# Tuning a nanobody against peptide deformylase

The starting design is a 125-residue nanobody modelled against peptide deformylase, the enzyme that removes the formyl group from newly made proteins.

Target: MSIQKVIRMGHPLLRQTAQTLTKEEILAESTQKLVQDMLDTMEEEQGIGIAAPQIGVSKQVALIGIPEESARYPQTESSPLIVVINPVITVLDETQQGFWEGCLSVPGLRGFVQRPRKVQIDYLDLNAQAQTIIAEDFLATVFQHELDHLFGKLYVDRITDLSKLSYMEEFVQFWAENPEAYKND

Starting nanobody: EVQLVESGGGLVQPGGSLRLSCAASGFTFSDSIMSWVRQAPGKGLEWIGRIYGLGFTRYNPSLKSLVTISRDNSKNTLYLQMNSLRAEDTATYYCAKEEVLGNNDFKRKLEPKYWGQGTTVTVSS

Co-folded model of the target and the binder:
């Protein structure tokens, strides 16, 4: 078990553009170890994504995984665990959508962030093979959130209405079930 | 319909090894998060570990040196390798499919949701 310390907003590494990986680096055992460390850390923190910079490693590696939810919600919101290396995001639909985002590097807070609703992600997998995913809706937001870390961005940078930045307890009590909290203005 | 069927249990001597299998059907196995759980006689459930579709694992720290979880996605089969078995490892071993219980958009907890019938392992001289 190799749970790593999650670095928090204010740490300079979170504001750097992470280094791309060569094919040799992707295939190296050290990358397998990095991904395992990221996964252990993501699970300990009960996250659905993590980027290597968040554990102090300035490399373009991210994990995204939205587990299946028992019968309560549509399966279309789930995603298997995906390892994303050296990604390029292309916006396919600029229409804005909003979600209350949270981040392991910004503990105890939630903020309403608007992002494009549909994106294409071109990336390399752990075999250094080119892959493409088209993500929509919540999954699109998750990819954009996690990949921002690789380029020195945090979700708080993208909040346009700071009255919609909240501590977690207040978010749960006053905003989570309020339909007006999710409107795009 | 999710179906999980464990096999490979039986009697084994202390210090021995055993490999359990779990045949899965009714869902896309290669995308799934699978786990093993055991229950010793008269005891509560003890989570052993989980494995993702890509083969990455997490283990109960107290069992990490004893067990290895693996999967063969081409055969829709989950495995549990156990080594250096002791009498206290006598238990019924269950295969499970893990899912999220409840939804918190950016924070989710995995738990076993669908279970097999279990296979019994007895460690005895």
């Amino acid at each position: 078990m190799s749970i790593q310390k999650v670095i928090r907003m204010g740490h300079p590494l979170l504001r750097q553009t992470a280094q791309t990986l060569t094919k040799e680096e992707i295939l190296a055992e050290s990358t397998q170890k990095l991904v395992q460390d990221m996964l252990d850390t993501m699970e300990e923190e009960q996250g659905i994504g993590i980027a290597a910079p968040q554990i102090g490693v300035s490399k373009q590696v991210a994990l995204i995984g939205i587990p299946e939810e028992s019968a309560r919600y549509p399966q279309t919101e789930s995603s298997p665990l995906i390892v994303v290396i050296n990604p390029v995001i292309t916006v396919l639909d600029e229409t804005q959508q909003g979600f209350w985002e949270g981040c392991l590097s910004v503990p105890g807070l939630r903020g309403f962030v608007q992002r494009p609703r549909k994106v294409q992600i071109d990336y390399l997998d752990l075999n250094a093979q080119a892959q493409t995913i088209i993500a929509e809706d919540f999954l699109a937001t998750v990819f954009q959130h996690e990949l921002d870390h690789l380029f020195g961005k945090l979700y708080v940078d993208r909040i346009t209405d700071l009255s919609k930045l909240s501590y977690m307890e207040e978010f749960v009590q006053f905003w989570a079930e309020n339909p007006e909290a999710y409107k795009n203005d | 319909e999710v179906q999980l069927v464990e096999s490979g249990g039986g009697l084994v001597q202390p210090g021995g090894s055993l490999r359990l299998s779990c045949a899965a059907s009714g869902f896309t196995f290669s995308d799934s998060i699978m786990s093993w759980v055991r229950q010793a006689p008269g005891k509560g459930l003890e989570w052993i570990g989980r494995i993702y579709g890509l083969g990455f694992t997490r283990y109960n720290p107290s069992l990490k040196s004893l067990v290895t979880i693996s999967r063969d996605n081409s055969k829709n089969t989950l495995y549990l390798q156990m080594n250096s078995l002791r009498a206290e490892d006598t238990a019924t071993y269950y295969c499970a499919k893990e899912e999220v219980l409840g939804n918190n958009d950016f924070k989710r907890k995995l738990e076993p949701k669908y279970w097999g019938q279990g296979t019994t392992v007895t460690v005895s001289s």

Every structure and outcome here is a computed prediction, with no experiment behind it. Residues are numbered sequentially along each chain, not by an antibody scheme.

The nanobody sits mainly on two of its binding loops. In CDR2, Tyr52 and Phe56 lie against a target helix running from Val35 to Glu44, while Arg50 and Arg58 pair with its acidic residues. In CDR3, Val100 meets target Pro67, Phe106 nestles among target residues including Ile48 and Phe138, and Arg108 hydrogen-bonds to target Gln46, backbone to backbone. Each round alters the baseline, meaning the best design so far, and every swapped residue is the binder's.

## Round 1: Arg108 to Met

Besides its backbone bond to target Gln46, Arg108 rests against target Ile48. The swap to Met is a predicted loss, and Arg stays. The variant has no reliable placement on the target, so contacts cannot explain the result.

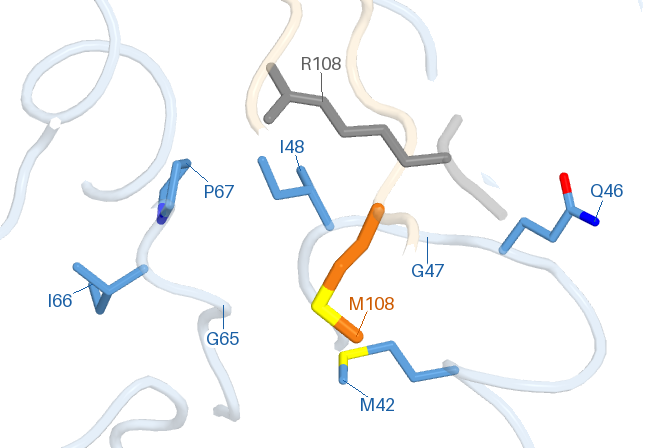
Arg108 to Met near target Gln46 and Ile48, with the old side chain gray, the new one orange and target residues blue. These views use one predicted model apiece and draw its polar contacts as dashes; the text follows the consensus of the predictions, so the two can differ.

## Round 2: Lys109 to His

Lys109 leans on target Gln46. Putting His there is expected to hurt, so the baseline holds. The binding geometry is again uncertain, leaving open whether the length or the charge of Lys matters.

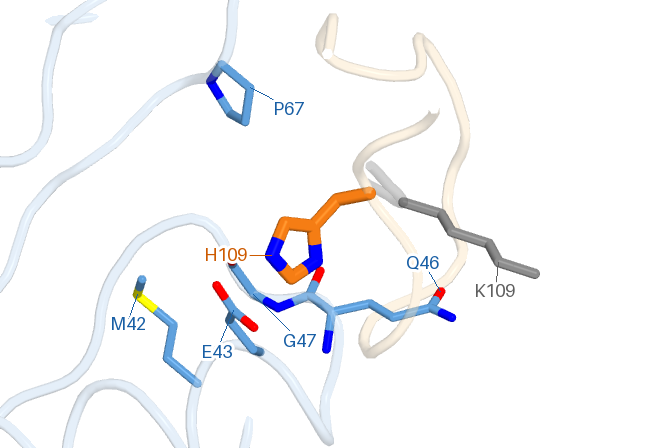
Lys109 to His, laid onto the earlier design's pose, near target Glu43 and Gln46.

## Round 3: Phe56 to Leu

The Phe56 ring touches target Val35, Gln36, Leu39 and Leu126. Swapping it for Leu gives a predicted gain and a new baseline.

Leu keeps target Val35 and Leu39, and the nanobody shifts. Binder Ile33 takes over from Asp31 against target Pro80, Arg108 hydrogen-bonds to that proline's backbone, and the Asp105 backbone bonds to target Arg110. Binder Arg58 loses its bond to the backbone of target Asp40, and Leu110 leaves target Pro67. A smaller hydrophobic side chain may let the whole binder settle more favorably.

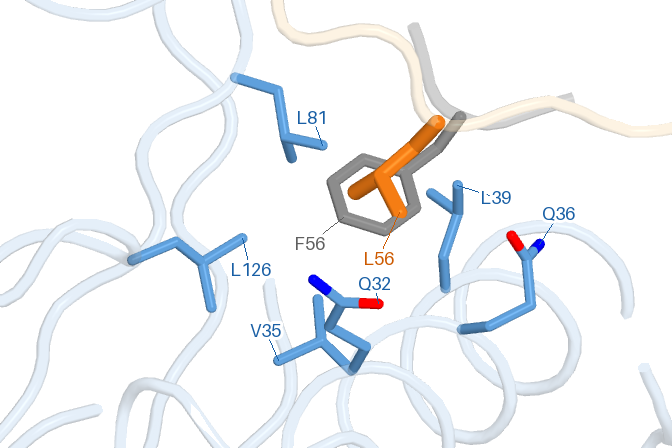
Phe56 to Leu beside target Val35, Gln36, Leu39 and Leu126.

## Round 4: Gly102 to Leu

Gly102 has no lasting contact with the target. Leu is expected to help, and it is carried forward.

The new side chain reaches target Ile48, Pro67 and Tyr73, and binder Arg108 picks up target Gly47. Covering this largely nonpolar surface probably outweighs what goes: the salt bridge from Arg58 to target Glu44 and the packing of Asn104 against target Phe99 and Phe138.

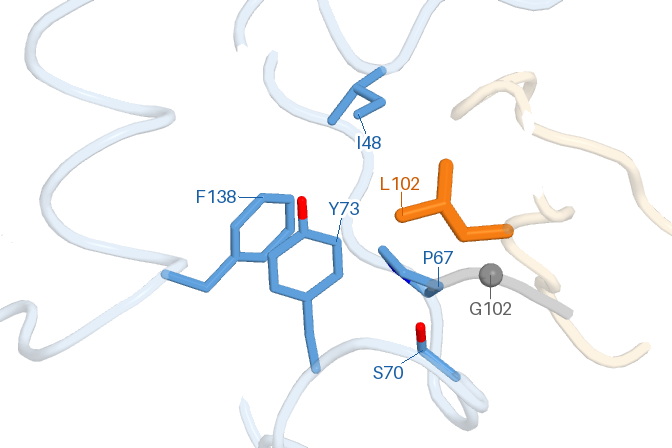
Gly102 to Leu among target Ile48, Pro67, Tyr73 and Phe138.

## Round 5: Val100 to Ile

Val100 sits on target Pro67 and shares a backbone hydrogen bond with target Glu68. Lengthening it to Ile brings a predicted loss, so Val remains.

Ile keeps target Pro67 and adds Pro80, and binder Arg58 regains its bond to the backbone of target Asp40. The bond to target Glu68 disappears, however, which may cost more than the added packing returns.

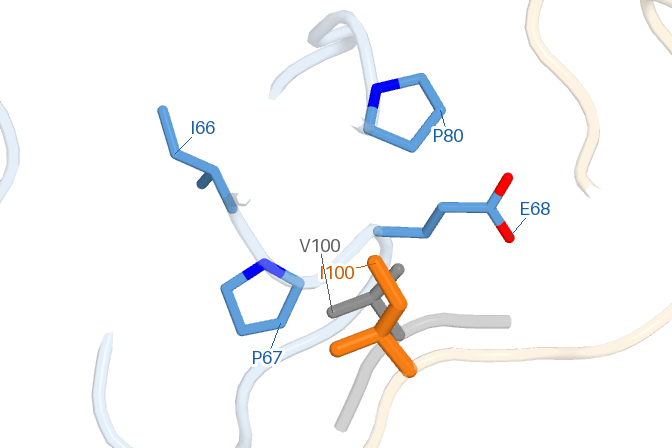
Val100 to Ile near target Pro67, Glu68 and Pro80.

## Round 6: Asp31 to Ser, Val100 to Ile and Lys107 to Arg

Asp31 only grazes target Pro80, Val100 holds target Pro67 and Glu68, and Lys107 lies against target Gln46. Together the swaps make a predicted gain, and all three enter the baseline.

Ser31 hydrogen-bonds to the backbone of target Ser78, Ile100 spans target Pro67 and Pro80, and Arg107 stays on target Gln46. Binder Arg108 adds a bond to the backbone of target Gly65. Since Ile100 alone is unfavorable, the benefit likely depends on one or both of its companions, which this round cannot separate.

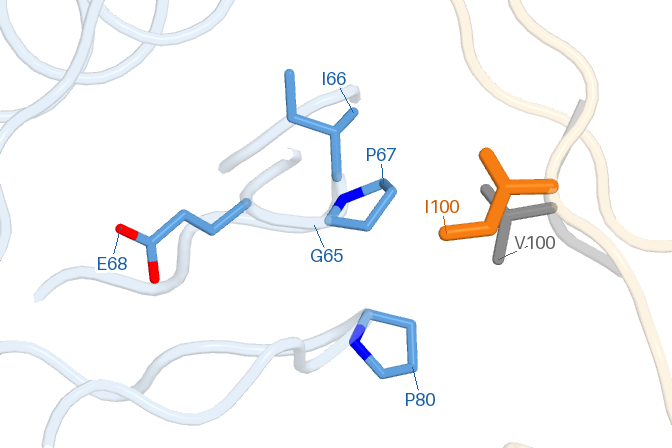
Val100 to Ile with target Gly65, Pro67, Glu68 and Pro80.

## Round 7: Arg58 to Lys

Arg58 touches target Met1 and forms salt bridges with target Asp40 and Glu43. With Lys the predicted loss is large, and the swap is dropped.

Lys retains target Met1 and the bridge to Glu43 but lets go of Asp40. Positive charge alone seems insufficient: the broad guanidinium group of Arg can span neighboring acids more readily than a single amine.

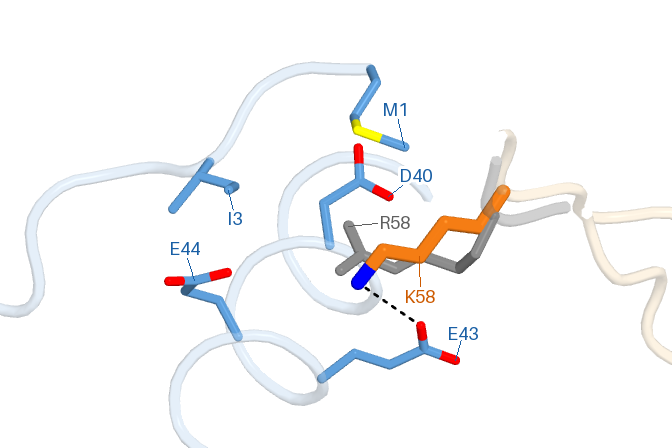
Arg58 to Lys facing target Met1, Asp40 and Glu43.

## Round 8: Arg108 to Met

Arg108 now lies along target Gly47, Ile48 and Gly65, and bonds to the backbones of target Gln46 and Gly65. Met is expected to hurt in this setting too, so Arg stays.

Met preserves the contacts with target Gln46 and Ile48 but loses Gly47 and Gly65, and binder Arg107 slips off target Gln46. A likely cause is that the Met side chain cannot donate a hydrogen bond.

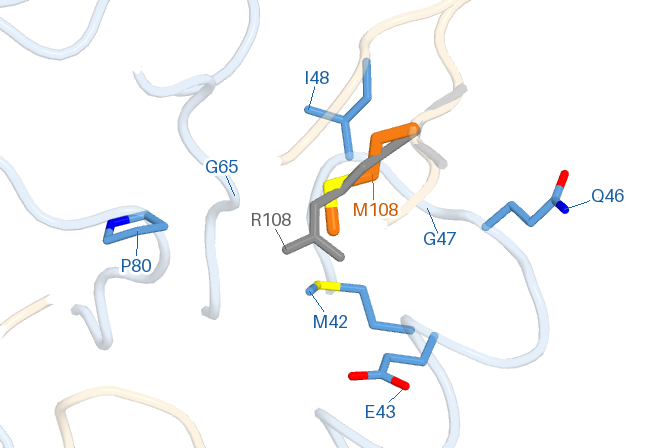
Arg108 to Met beside target Gln46, Gly47, Ile48 and Gly65.

## Round 9: Asp105 to Gln, Leu110 to Phe and Pro112 to Met

Asp105 touches target Met168 and bonds through its backbone to target Arg110. Binder Leu110 skims target Glu43, and Pro112 has no regular partner. The combination is a predicted loss and is set aside.

Gln105 adds target Val172, Phe110 presses on target Glu43, and Met112 finds nothing steady. Elsewhere, binder Ser31, Leu56 and Ile100 lose target Ser78, Gln36 and Pro80, respectively. This suggests disturbed seating, though no single swap can be blamed from this round.

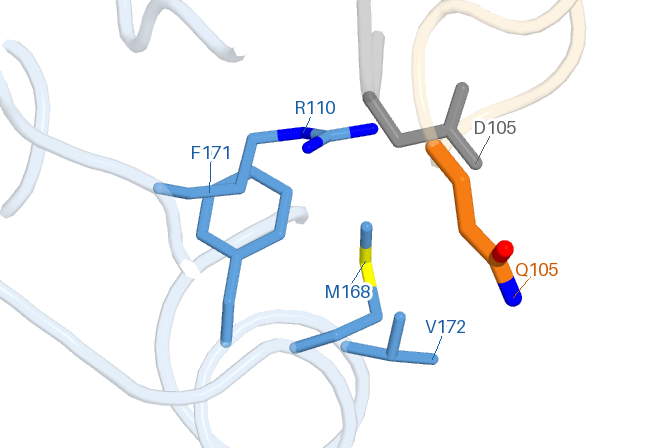
Asp105 to Gln near target Arg110, Met168 and Val172.

## Round 10: Asn104 to Tyr, Leu110 to Phe and Pro112 to Met

Asn104 hydrogen-bonds to target Glu177, while Leu110 and Pro112 make little or no contact. This set is expected to hurt badly, and none of it is kept.

Tyr104 trades the hydrogen bond for packing on target Val172, Phe110 meets target Glu43, and Met112 stays unengaged. The same contacts with target Ser78, Gln36 and Pro80 vanish as in round 9, which points toward the shared swaps.

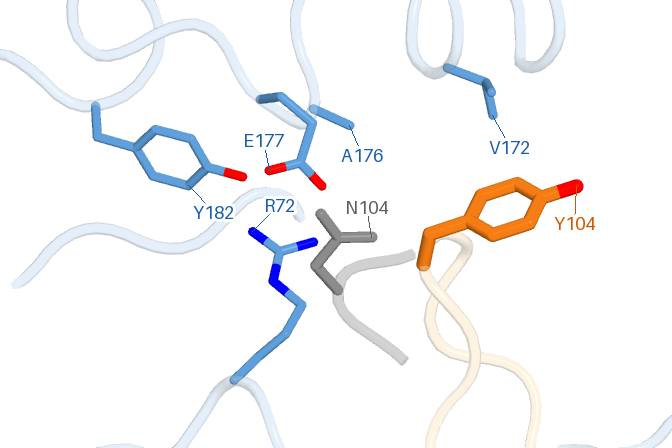
Asn104 to Tyr near target Val172 and Glu177.

## Round 11: Leu110 to Phe

Leu110, at the fringe of target Glu43, now changes alone. The result is a large predicted loss, and Leu stays.

Phe lies against target Glu43, while binder Leu56 loses target Gln36, Ile100 loses target Pro80, and Arg108 loses its bond to target Gly65. The ring may act as a wedge that loosens both loops. It could account for much of the damage in rounds 9 and 10, although the milder loss in round 9 suggests that the accompanying swaps matter too.

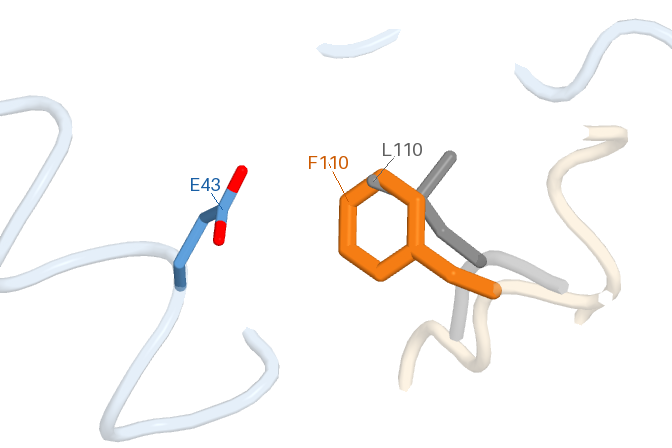
Leu110 to Phe beside target Glu43.

## Round 12: Asp105 to Gln

Asp105, which contacts target Arg110 and Met168, is the only residue swapped here. The prediction is essentially unchanged, so the baseline keeps Asp.

Gln holds those contacts and adds target Val172, while binder Ser31 loses target Ser78 and Arg58 leaves target Met1. The negative charge appears dispensable, consistent with the bond to target Arg110 coming from the binder's backbone.

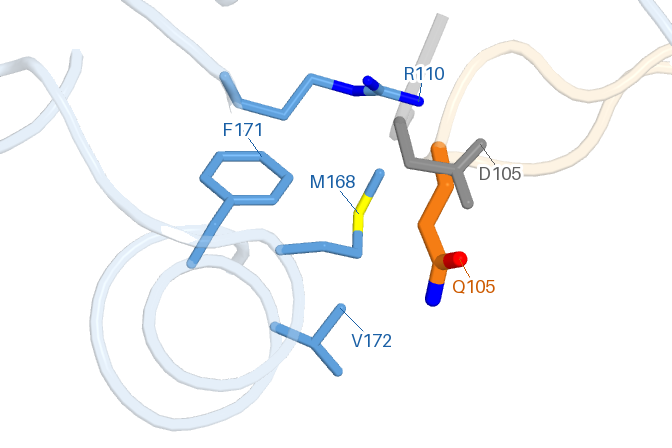
Asp105 to Gln with target Arg110, Met168, Phe171 and Val172.

## Round 13: Arg108 to Asn

Arg108 stretches from target Gln46 past Gly47 and Ile48 to Gly65. Shortening it to Asn is expected to hurt greatly, and the swap is discarded.

No dependable pose emerges for inspection. Taken with the Met results, this suggests that the position needs both reach and hydrogen-bond donors, and perhaps the charge as well.

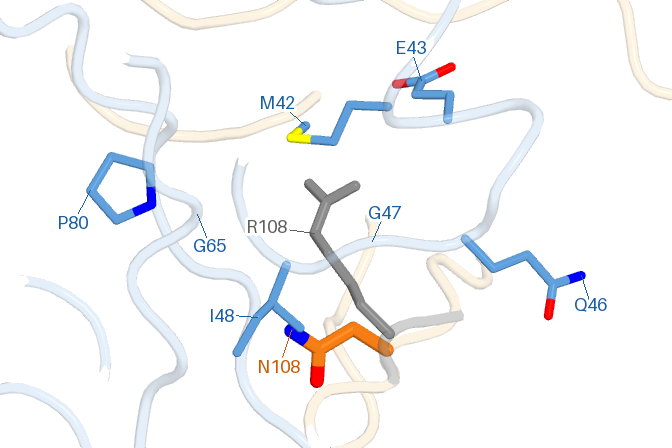
Arg108 to Asn near target Gln46, Gly47, Ile48 and Gly65.

## Round 14: Asp105 to Trp

Asp105 sits by target Arg110 and against Met168, part of a target helix. Trp produces a large predicted loss, leaving the baseline as it is.

The backbone bond survives, and the ring spreads over target Met168, Phe171, Val172 and Ala176. Binder Arg58 gains a salt bridge to target Glu44 and leaves Met1. These contacts do not explain the loss, though a bulky hydrophobic residue might disfavor the loop's bound shape.

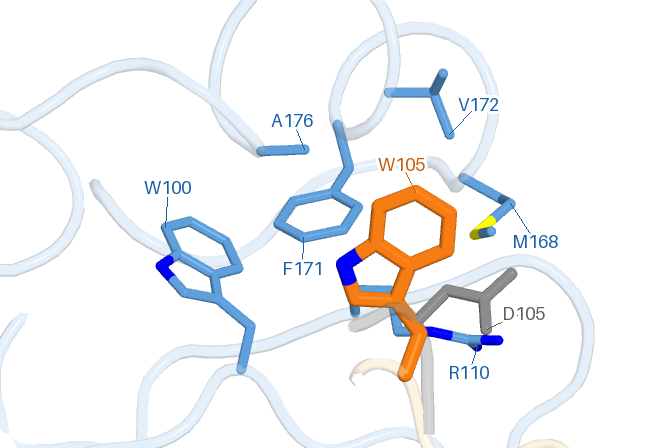
Asp105 to Trp against target Met168, Phe171, Val172 and Ala176.

## Round 15: Ile100 to Gln

Ile100 rests on target Pro67 and Pro80. Gln is expected neither to help nor to hurt, and Ile is retained.

Gln hydrogen-bonds to the backbones of target Ile66 and Pro80, and its own backbone bonds to target Glu68. In exchange, binder Ser31 loses target Ser78, Arg107 loses target Gln46, and Arg108 loses its bond to target Gly65. The changes plausibly cancel.

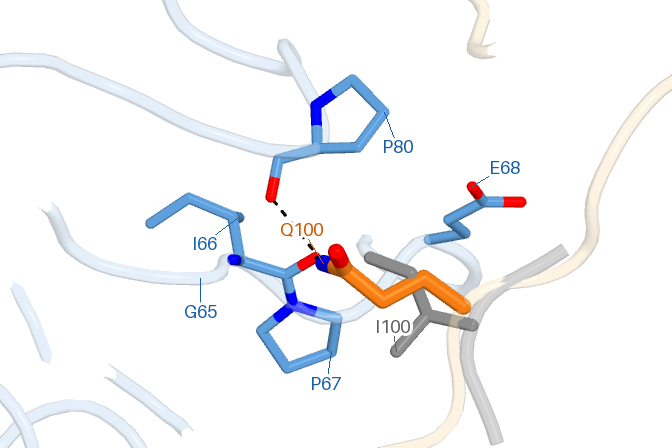
Ile100 to Gln among target Ile66, Pro67, Glu68 and Pro80.

## Round 16: Arg50 to Ser, Tyr52 to Glu and Asp105 to Thr

Arg50 forms a salt bridge with target Glu43, and Tyr52 hydrogen-bonds to the same residue while covering target Leu39 and Leu81. Asp105 contacts target Arg110 and Met168. A large predicted loss follows, and all three swaps are dropped.

The variant cannot be placed with confidence. Removing a positive charge and adding a negative one beside target Glu43 probably creates repulsion, but the individual effects are unresolved.

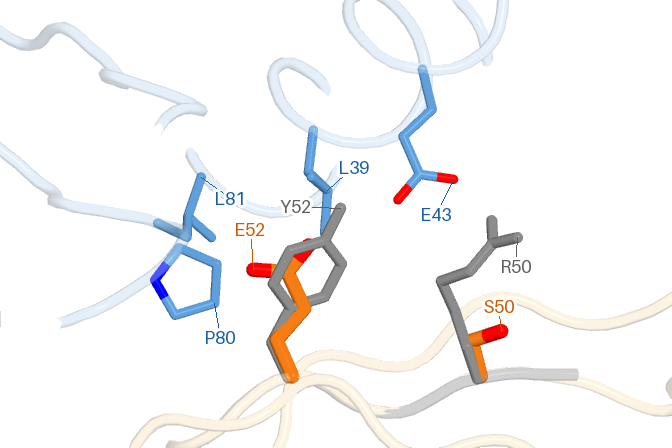
Tyr52 to Glu and Arg50 to Ser, laid onto the earlier design's pose, near target Leu39, Glu43 and Leu81.

## Round 17: Asn104 to Ser

Asn104 offers a hydrogen bond to target Glu177. With Ser the prediction stays about level, so Asn remains.

Ser makes no persistent contact, while binder Ile100 picks up target Ile66. The bond to target Glu177 seems to contribute little, or its loss is offset.

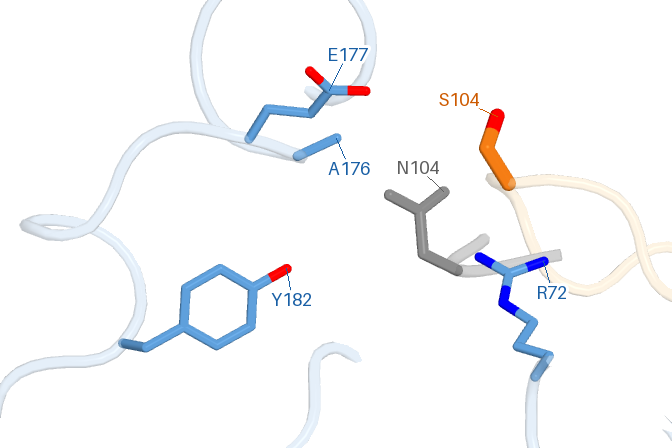
Asn104 to Ser near target Ala176 and Glu177.

## Round 18: Asp105 to Leu

Asp105, beside target Arg110 and Met168, gives way to a nonpolar residue of similar shape. Leu is expected to hurt substantially and is not adopted.

It keeps the backbone bond but moves from target Met168 to Phe171, while binder Ser31 and Leu56 lose target Ser78 and Gln36. With Gln tolerated and both Trp and Leu unfavorable, polarity looks more important here than size.

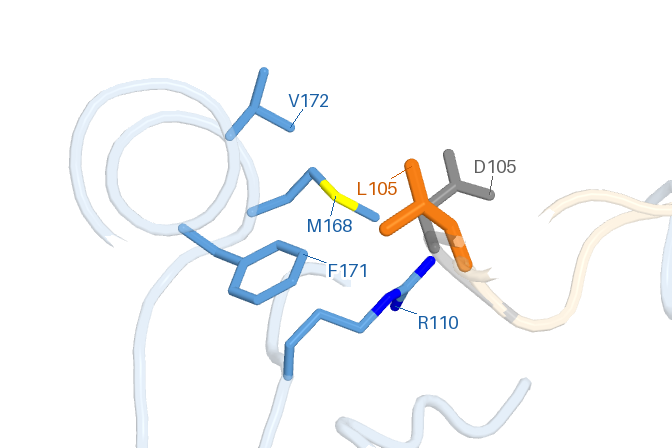
Asp105 to Leu near target Arg110, Met168 and Phe171.

## The resulting design

The best design is the baseline from round 6, carrying Asp31 to Ser, Phe56 to Leu, Val100 to Ile, Gly102 to Leu and Lys107 to Arg. It represents a large predicted gain over the start, and its interface is modelled with confidence.

Final nanobody: EVQLVESGGGLVQPGGSLRLSCAASGFTFSSSIMSWVRQAPGKGLEWIGRIYGLGLTRYNPSLKSLVTISRDNSKNTLYLQMNSLRAEDTATYYCAKEEILLNNDFRRKLEPKYWGQGTTVTVSS

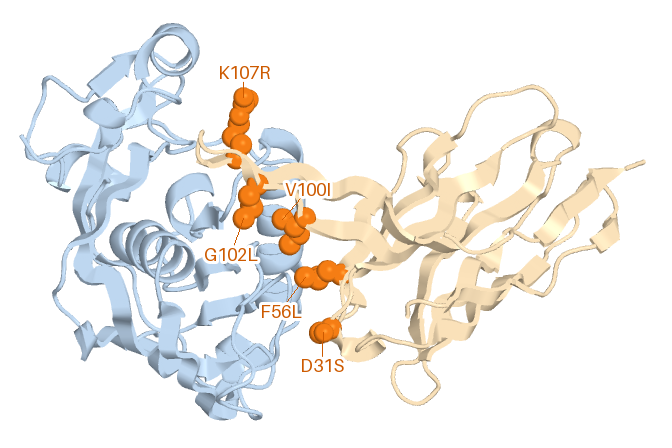
The whole final complex, with the target pale blue, the binder pale orange and side chains that differ from the start as orange spheres.

## What this target wants from a binder

Along the target helix bearing Asp40 and Glu43, the predictions favor positive charge and hydrogen-bond donors. Binder position 58 needs Arg rather than Lys, and Arg50 and Tyr52 look worth keeping, though neither is tested alone. At the helix's hydrophobic patch, Leu is preferred to Phe at binder position 56.

In CDR3, they favor Arg108 reaching the target backbone and a hydrophobic Leu at 102, which in the final model joins Phe106 against target Phe138. Binder position 105 does best with a polar residue, Asp or Gln. There is latitude at 100 for Ile or Gln and at 104 for Asn or Ser, while Ser31 and Arg107 are supported only as a group with Ile100.

The predictions argue against Met or Asn at binder position 108, His at 109, Phe at 110, and Leu or Trp at 105. Extra local packing is a poor guide by itself, especially when it coincides with contacts loosening elsewhere in the interface.